User: The target is a carrier domain-containing protein from Pseudonocardiaceae.

Target sequence: MTIAPSKSGLSTEQLVATLAELMTQGGFPTTARELNENLDALYDKWELDSLGHLDLMVALGNRFGVTITDADAEELKTPTATLHFLTTVLRVDS

Starting minibinder: SLKDQLKEIKELLKELKKAGPDSKEAKEIVKILKKMGKELVKEYKNEKNKKLRKDIERLARYADSLDRVMPMDWLRDPWLKDIEKQIEKIEKQV

Predicted complex (target, then binder):
Amino acid sequence: MTIAPSKSGLSTEQLVATLAELMTQGGFPTTARELNENLDALYDKWELDSLGHLDLMVALGNRFGVTITDADAEELKTPTATLHFLTTVLRVDS
Amino acid sequence: SLKDQLKEIKELLKELKKAGPDSKEAKEIVKILKKMGKELVKEYKNEKNKKLRKDIERLARYADSLDRVMPMDWLRDPWLKDIEKQIEKIEKQV
Repeated sequence: MTIAPSKSGLSTEQLVATLAELMTQGGFPTTARELNENLDALYDKWELDSLGHLDLMVALGNRFGVTITDADAEELKTPTATLHFLTTVLRVDS
Repeated sequence: SLKDQLKEIKELLKELKKAGPDSKEAKEIVKILKKMGKELVKEYKNEKNKKLRKDIERLARYADSLDRVMPMDWLRDPWLKDIEKQIEKIEKQV
């Protein structure tokens, strides 16, 4: 019996950790634990300004090899919305 | 001087708002602001005050992306507001 890895790849835990890493690298420190406790908060909770938000979207696109359009970015105002987008596009691409 | 350059940028932002995002005038103002941002970064490359240098770099980054942001209805006004805040942050240091 062999259990193959999921074709979707990354776990939600890994996505949250990466999001925290990218926010911190962009100058908006946080942790996976803090994000998990505040998933529905708007990014301005972390003082993400408009440039920081756009930088985060670019960083996510580069890290995961996905296209985040300007229309997508408009909807990605919380960690929850961001994680939902990522799980959707990465599952389709895997 | 830095104060004079910041005053000029503020005047251009005022004219940019009056011109509207799709106008030929707005496109010319965006080009001027992009150039002014690049010149500021060059002028302050060796600035010993690290915070001032980084704040100037961030202002230039805002200016550099205006051509992408002006067509984005949801981001344009927050972006312009954040540029003004960035200018104020620099003004407090000079």

Model: All structures and effects on binding discussed here are computed estimates, and none has been tested by experiment.

User: Changing the binder's tryptophan 79 to isoleucine would impair recognition of the target. True?

Model: True, predicted recognition is greatly impaired. In the binder's fourth helix, Trp79 lies against the target's Ser50, Leu51 and Leu54, while the smaller isoleucine reaches only the first two. Binder Arg68 also loses its salt bridge to target Asp70, and new contacts from binder Trp74 and Leu75 apparently do not compensate. The starting design remains the template.

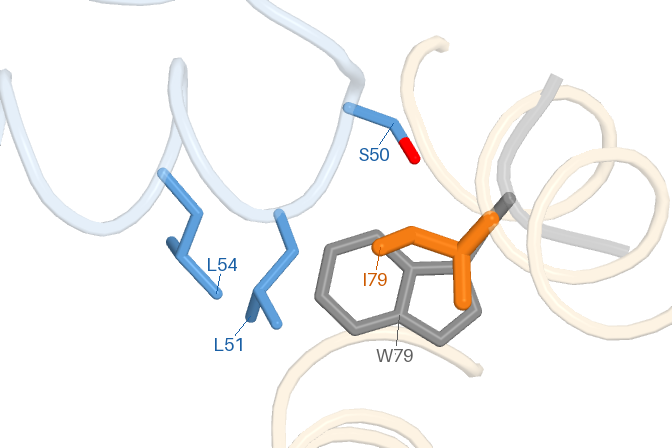
Tryptophan 79 to isoleucine near target Ser50, Leu51 and Leu54, with the old side chain gray, the new one orange and target residues blue. Only one of the repeated predictions is pictured each time, with dashes for its possible hydrogen bonds; some don't hold up in repeat predictions, and the text doesn't count them.

User: Is proline 78 to valine harmful or helpful to the complex?

Model: Helpful, by prediction. Pro78, in the same binder helix, only grazes the target's Ser50, whereas valine rests against it. The binder's backbone also gains hydrogen bonds to target Glu74. Valine may suit this spot by covering Ser50 and restoring the backbone NH that proline lacks. This mutant becomes the template.

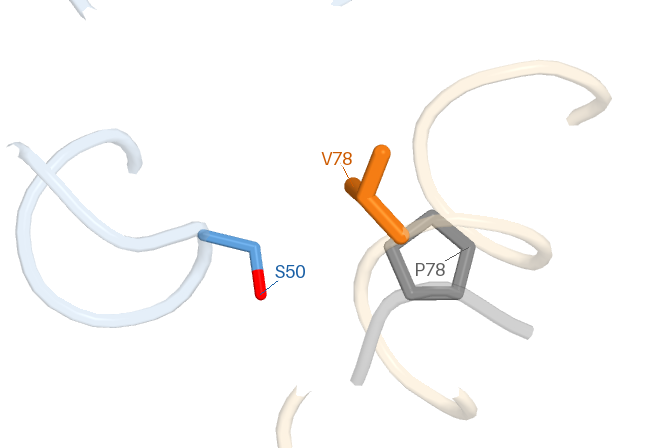
Proline 78 to valine beside target Ser50.

User: Is the mutant with tryptophan 74 to methionine and leucine 75 to phenylalanine predicted to be the better binder?

Model: No, it is predicted to be far worse. Binder Trp74 spans the target's His53, Glu74 and Lys77, and methionine keeps only Glu74. Phenylalanine adds contact with target Ala73, but binder Val78 comes away from target Ser50. Losing the broad ring at 74 may be costly, though the two substitutions cannot be judged separately.

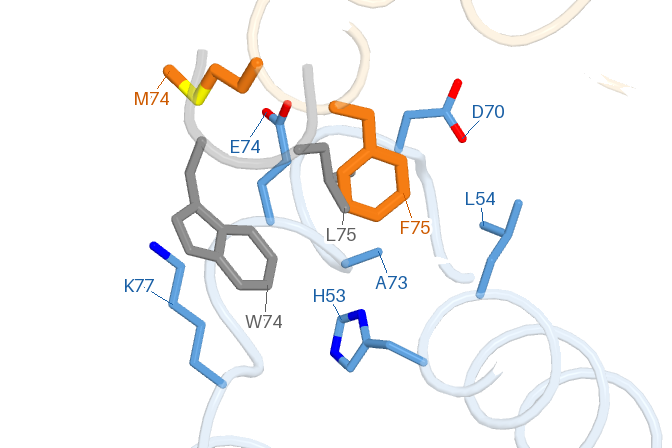
Tryptophan 74 to methionine and leucine 75 to phenylalanine, with target His53, Leu54, Ala73, Glu74 and Lys77.

User: Tryptophan 74 to tyrosine together with tryptophan 79 to isoleucine would impair recognition. True?

Model: Not true; recognition is predicted to improve. Binder Tyr74 gives up target His53 but lies along Ala73, Glu74 and Lys77, with a backbone hydrogen bond to Asp70. Ile79 again falls short of target Leu54, but now binder Arg68 and Val69 cover that leucine. The binder seems to settle differently, which may explain why a substitution that hurt earlier is accommodated here. Both substitutions join Val78 in the template.

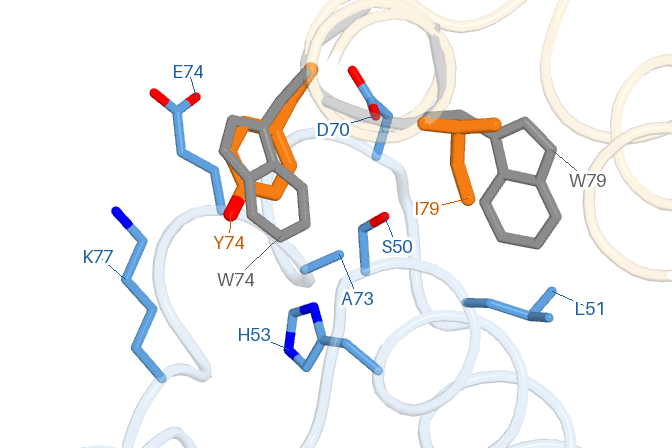
Tryptophan 74 to tyrosine and tryptophan 79 to isoleucine, with the old binder overlaid on the new pose near target Ser50, Leu51, Ala73, Glu74 and Lys77.

User: Are arginine 61 to isoleucine and leucine 75 to arginine, combined, harmful or helpful?

Model: Very harmful in the prediction, which finds no reliable placement for the binder. In the template, Arg61 of the third helix touches the target's Leu51 and forms a salt bridge with Asp55, while Leu75 touches target Ala73. The mutant removes that charge pair and puts a charge on a nonpolar contact, and either could be responsible.

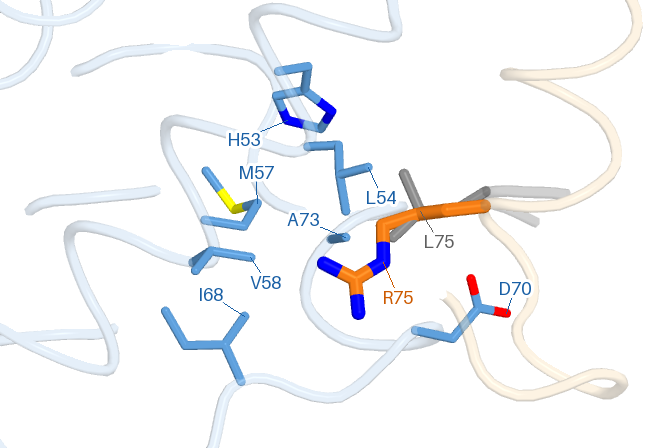
Leucine 75 to arginine, overlaid on the template's pose near target His53, Leu54, Met57, Asp70 and Ala73.

User: Does valine 69 to isoleucine with aspartate 82 to glutamate give a better predicted binder?

Model: No, a much worse one, with no dependable pose. Binder Val69 touches the target's Leu54, and binder Asp82 hydrogen bonds to both the side chain and the backbone of target Ser50. Each substitution adds just one carbon, which suggests that at least one site has little tolerance for extra length.

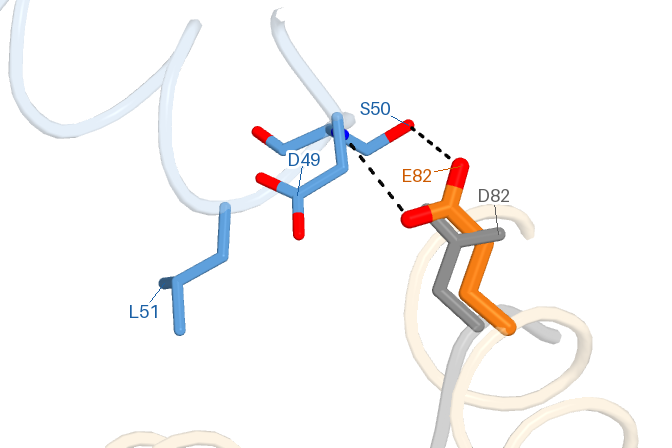
Aspartate 82 to glutamate beside target Asp49, Ser50 and Leu51.

User: Tyrosine 74 to tryptophan plus isoleucine 79 to tyrosine would impair recognition. True?

Model: True, and the predicted loss is large. Binder Tyr79 touches the same target residues as isoleucine, Ser50 and Leu51, but Trp74 retains only Lys77. The backbone hydrogen bonds from binder positions 74 and 75 to target Asp70 disappear. Two bulkier side chains may unseat this helix, even though earlier templates carried tryptophan at both positions.

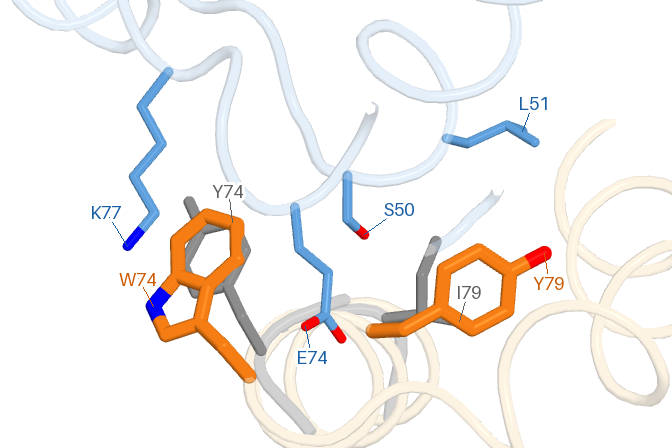
Tyrosine 74 to tryptophan and isoleucine 79 to tyrosine, with the old binder overlaid on the new pose near target Ser50, Leu51, Glu74 and Lys77.

User: Is isoleucine 79 to valine harmful or helpful?

Model: Harmful, according to the model. Binder Ile79 sits against the target's Ser50 and Leu51, whereas valine, one carbon smaller, loses Leu51 and only brushes Ser50. The position seems to need enough reach to meet the leucine.

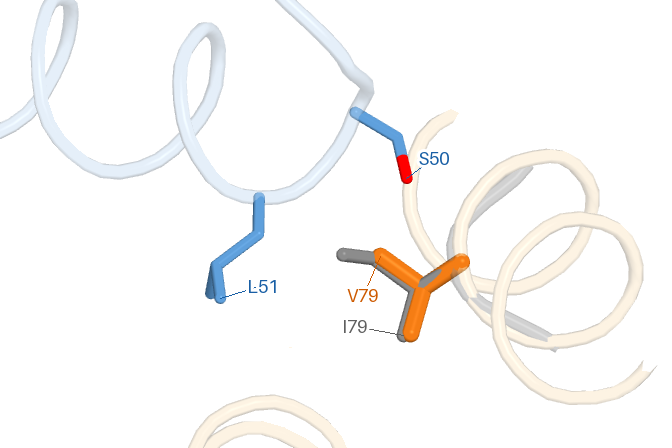
Isoleucine 79 to valine near target Ser50 and Leu51.

User: Is a mutant with arginine 58 to leucine, tyrosine 62 to leucine and methionine 72 to arginine predicted to bind better?

Model: No, far worse, and its position on the target is uncertain. Binder Arg58 forms a salt bridge with the target's Asp49, Tyr62 hydrogen bonds to Asp49 and Ser50, and both touch Leu51. Leucines can supply neither polar interaction, a plausible cause. However, Met72, in a binder loop against target Asp70, changes too and may share the blame.

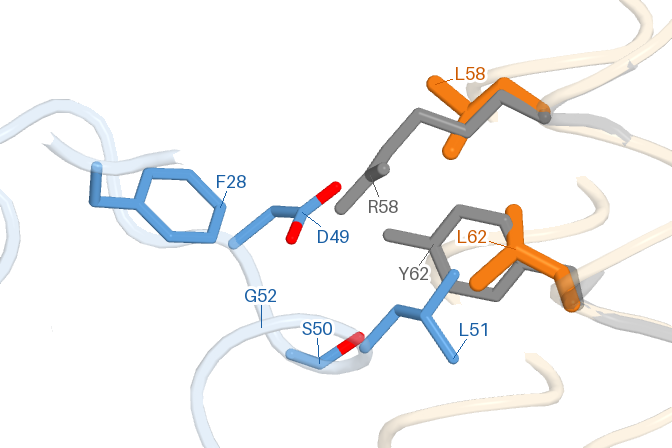
Arginine 58 to leucine and tyrosine 62 to leucine, overlaid on the template's pose near target Phe28, Asp49, Ser50 and Leu51.

User: Tyrosine 62 to phenylalanine and tyrosine 74 to phenylalanine would together impair recognition. True?

Model: True, predicted recognition suffers greatly, although only two hydroxyl groups are removed. Binder Phe62 still touches the target's Leu51 but cannot hydrogen bond to Asp49 or Ser50. Phe74 keeps only target Glu74, losing Asp70, Ala73 and Lys77. Rings alone appear insufficient, but this mutant cannot show which hydroxyl matters more.

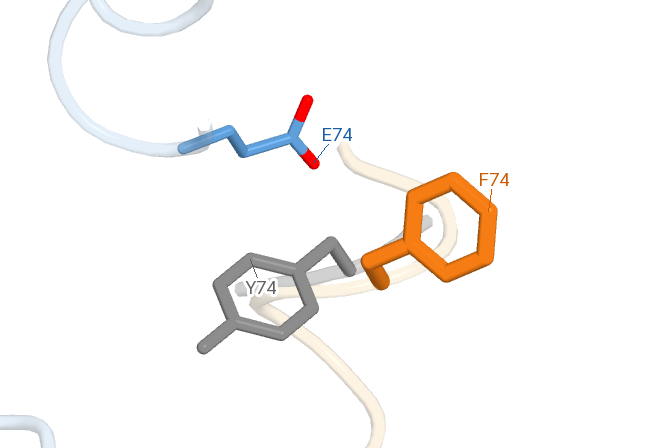
Tyrosine 74 to phenylalanine, with the old binder overlaid on the new pose beside target Glu74.

User: Is valine 78 to proline with isoleucine 79 to tyrosine harmful or helpful?

Model: The pair is predicted to be very harmful. Binder Val78 touches the target's Ser50 and makes a backbone hydrogen bond to it; proline loses the bond and most of the contact. Tyr79 reaches nothing beyond what isoleucine does, and binder Val69 leaves target Leu54. This fits the earlier preference for valine at 78, though tyrosine may contribute.

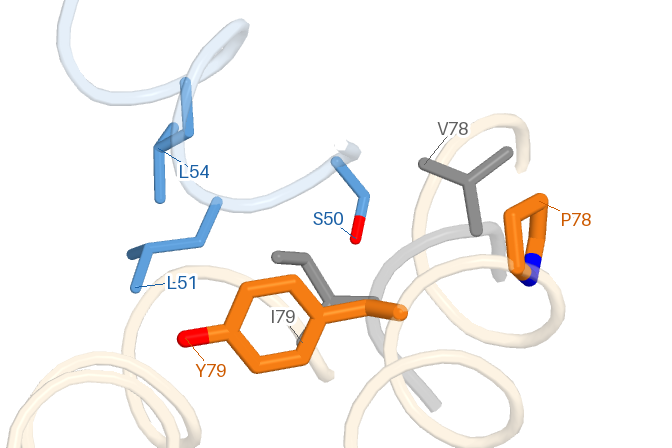
Valine 78 to proline and isoleucine 79 to tyrosine near target Ser50, Leu51 and Leu54.

User: Is the mutant with tyrosine 74 to methionine and leucine 75 to phenylalanine the better predicted binder?

Model: No, it is predicted to be much worse. Binder Met74 loses the target's Ala73 and Lys77, and although Phe75 reaches target Leu54, neither position keeps its backbone hydrogen bond to Asp70. Binder Arg68 and Val69 also leave Leu54. This pair has now fared badly on two templates, perhaps because a flexible methionine replaces a ring poorly.

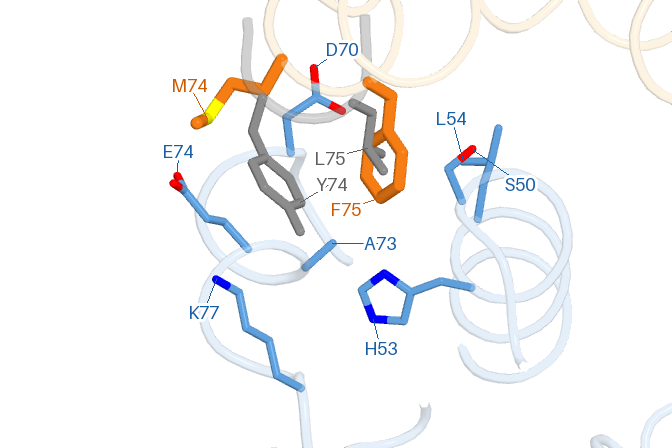
Tyrosine 74 to methionine and leucine 75 to phenylalanine, with target His53, Leu54, Asp70, Ala73, Glu74 and Lys77.

User: Aspartate 82 to isoleucine would impair recognition. True?

Model: True, severely so in the model, which no longer places the binder with any certainty. Isoleucine's side chain cannot make the hydrogen bonds that binder Asp82 forms with the target's Ser50. Since this substitution comes alone, it marks Asp82 as important, probably as a short polar anchor, which also fits the glutamate mutant.

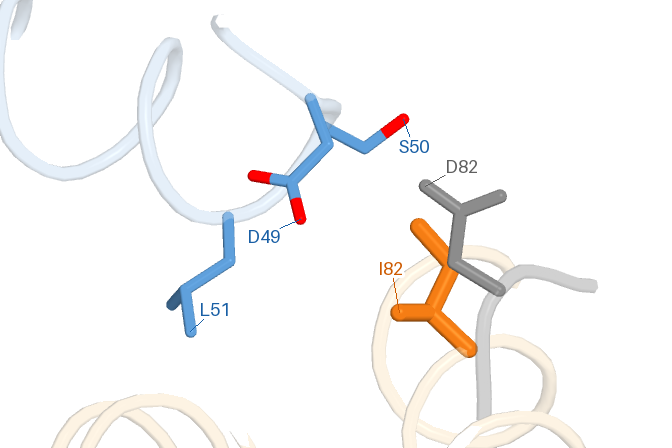
Aspartate 82 to isoleucine beside target Asp49, Ser50 and Leu51.

User: Is leucine 75 to valine harmful or helpful?

Model: Strongly harmful, as predicted from the structure. Binder Val75 keeps the backbone hydrogen bond to the target's Asp70 but loses Ala73. Farther off, binder Arg61 leaves target Leu51, and Arg68 trades target Leu54 and Val58 for a salt bridge with Asp55. A shorter side chain here may let the whole interface shift.

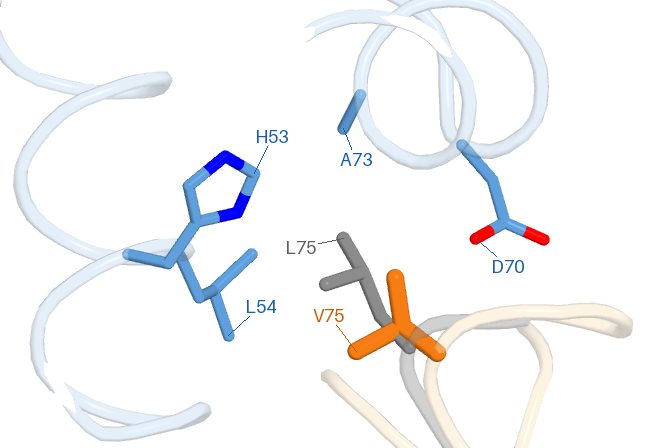
Leucine 75 to valine near target His53, Leu54, Asp70 and Ala73.

User: Do serine 65 to valine, arginine 68 to lysine and leucine 75 to tyrosine make a better predicted binder?

Model: Yes, predicted better. In the binder's third helix, Ser65 hardly meets the target's Leu51 and Leu54, while valine lies against both. Tyr75 keeps leucine's contacts, adds target His53 and Leu54, and hydrogen bonds to the histidine. Lys68 makes no lasting contact, and binder Val69 leaves Leu54. The new nonpolar cover and hydrogen bond probably outweigh those losses, but no substitution can claim sole credit. All three enter the template.

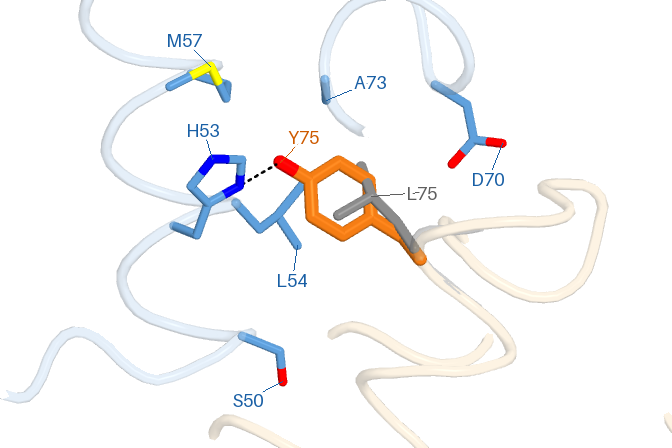
Leucine 75 to tyrosine among target His53, Leu54, Met57, Asp70 and Ala73.

User: Tyrosine 62 to methionine, valine 65 to leucine and tyrosine 75 to tryptophan would impair recognition. True?

Model: True; the predicted damage is large, and no trustworthy pose emerges. The binder loses the hydroxyl groups of two tyrosines that hydrogen bond to the target's Asp49 and His53. Leu65 and Trp75 may also crowd the area around target Leu54. Any of these could explain the result.

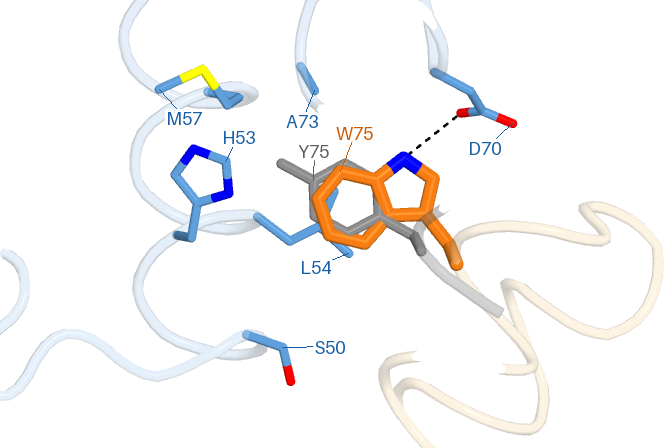
Tyrosine 75 to tryptophan among target His53, Leu54, Met57, Asp70 and Ala73.

User: Is aspartate 73 to arginine harmful or helpful?

Model: Neither; it is predicted to be roughly neutral. Binder position 73 keeps its backbone hydrogen bond to the target's Asp70, and arginine adds a salt bridge with target Glu74. That pairing brings no clear gain, possibly because water competes for both charges. The template keeps Asp73.

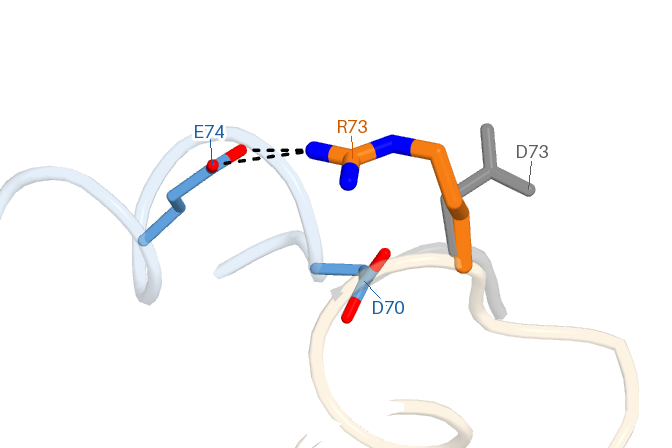
Aspartate 73 to arginine near target Asp70 and Glu74.

User: Is the tyrosine 75 to glutamate mutant predicted to be the better binder?

Model: No, predicted far worse, with the binder's placement left in doubt. Binder Tyr75 covers the target's His53, Leu54 and Ala73. Glutamate removes the ring and brings a negative charge to a largely nonpolar patch near target Asp70, both likely drawbacks.

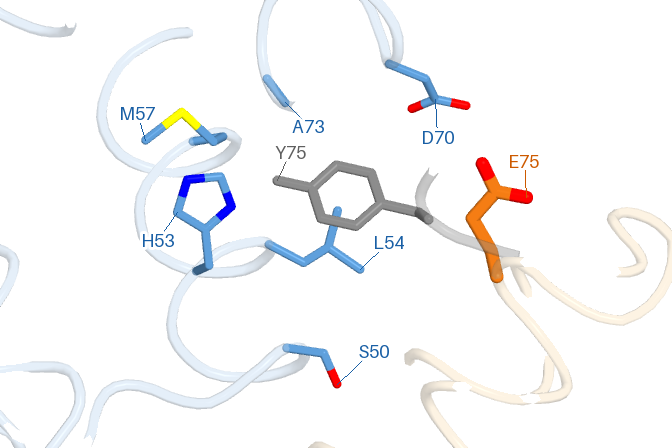
Tyrosine 75 to glutamate among target His53, Leu54, Met57, Asp70 and Ala73.

User: Which design is best overall, and what does this target want from a binder?

Model: The best is the template carrying Val65, Lys68, Tyr74, Tyr75, Val78 and Ile79. It is predicted to bind far better than the starting design, with a confidently modeled interface.

Final sequence: SLKDQLKEIKELLKELKKAGPDSKEAKEIVKILKKMGKELVKEYKNEKNKKLRKDIERLARYADVLDKVMPMDYYRDVILKDIEKQIEKIEKQV

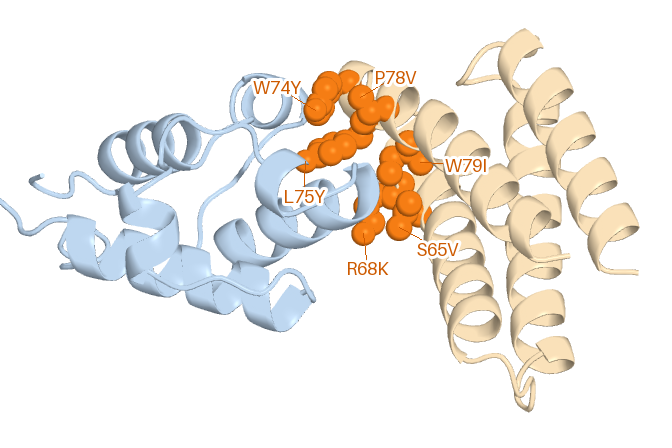
The whole final complex, with the target pale blue, the binder pale orange and side chains that differ from the start as orange spheres.

The predictions favor nonpolar cover for the target's Leu51 and Leu54, bordered by well-matched polar groups. On the binder's third helix, that means arginines at 58 and 61 for target Asp49 and Asp55, a tyrosine at 62 to hydrogen bond with Asp49, and a compact valine at 65 against both leucines, although these were only changed in combinations.

On the fourth helix, they favor tyrosine at 74 along target Ala73 and Glu74, tyrosine at 75 to cover Leu54 and hydrogen bond to His53, and backbone hydrogen bonds to Asp70. Around target Ser50, they favor valine at 78, a short hydrogen-bonding aspartate at 82, and isoleucine at 79, provided other residues cover Leu54.

They argue against proline at 78, charged side chains at 75, shrinking 75 or 79 to valine, and replacing the polar partners of target Asp49 and Ser50 with nonpolar ones. An extra salt bridge from position 73 offers no clear predicted benefit.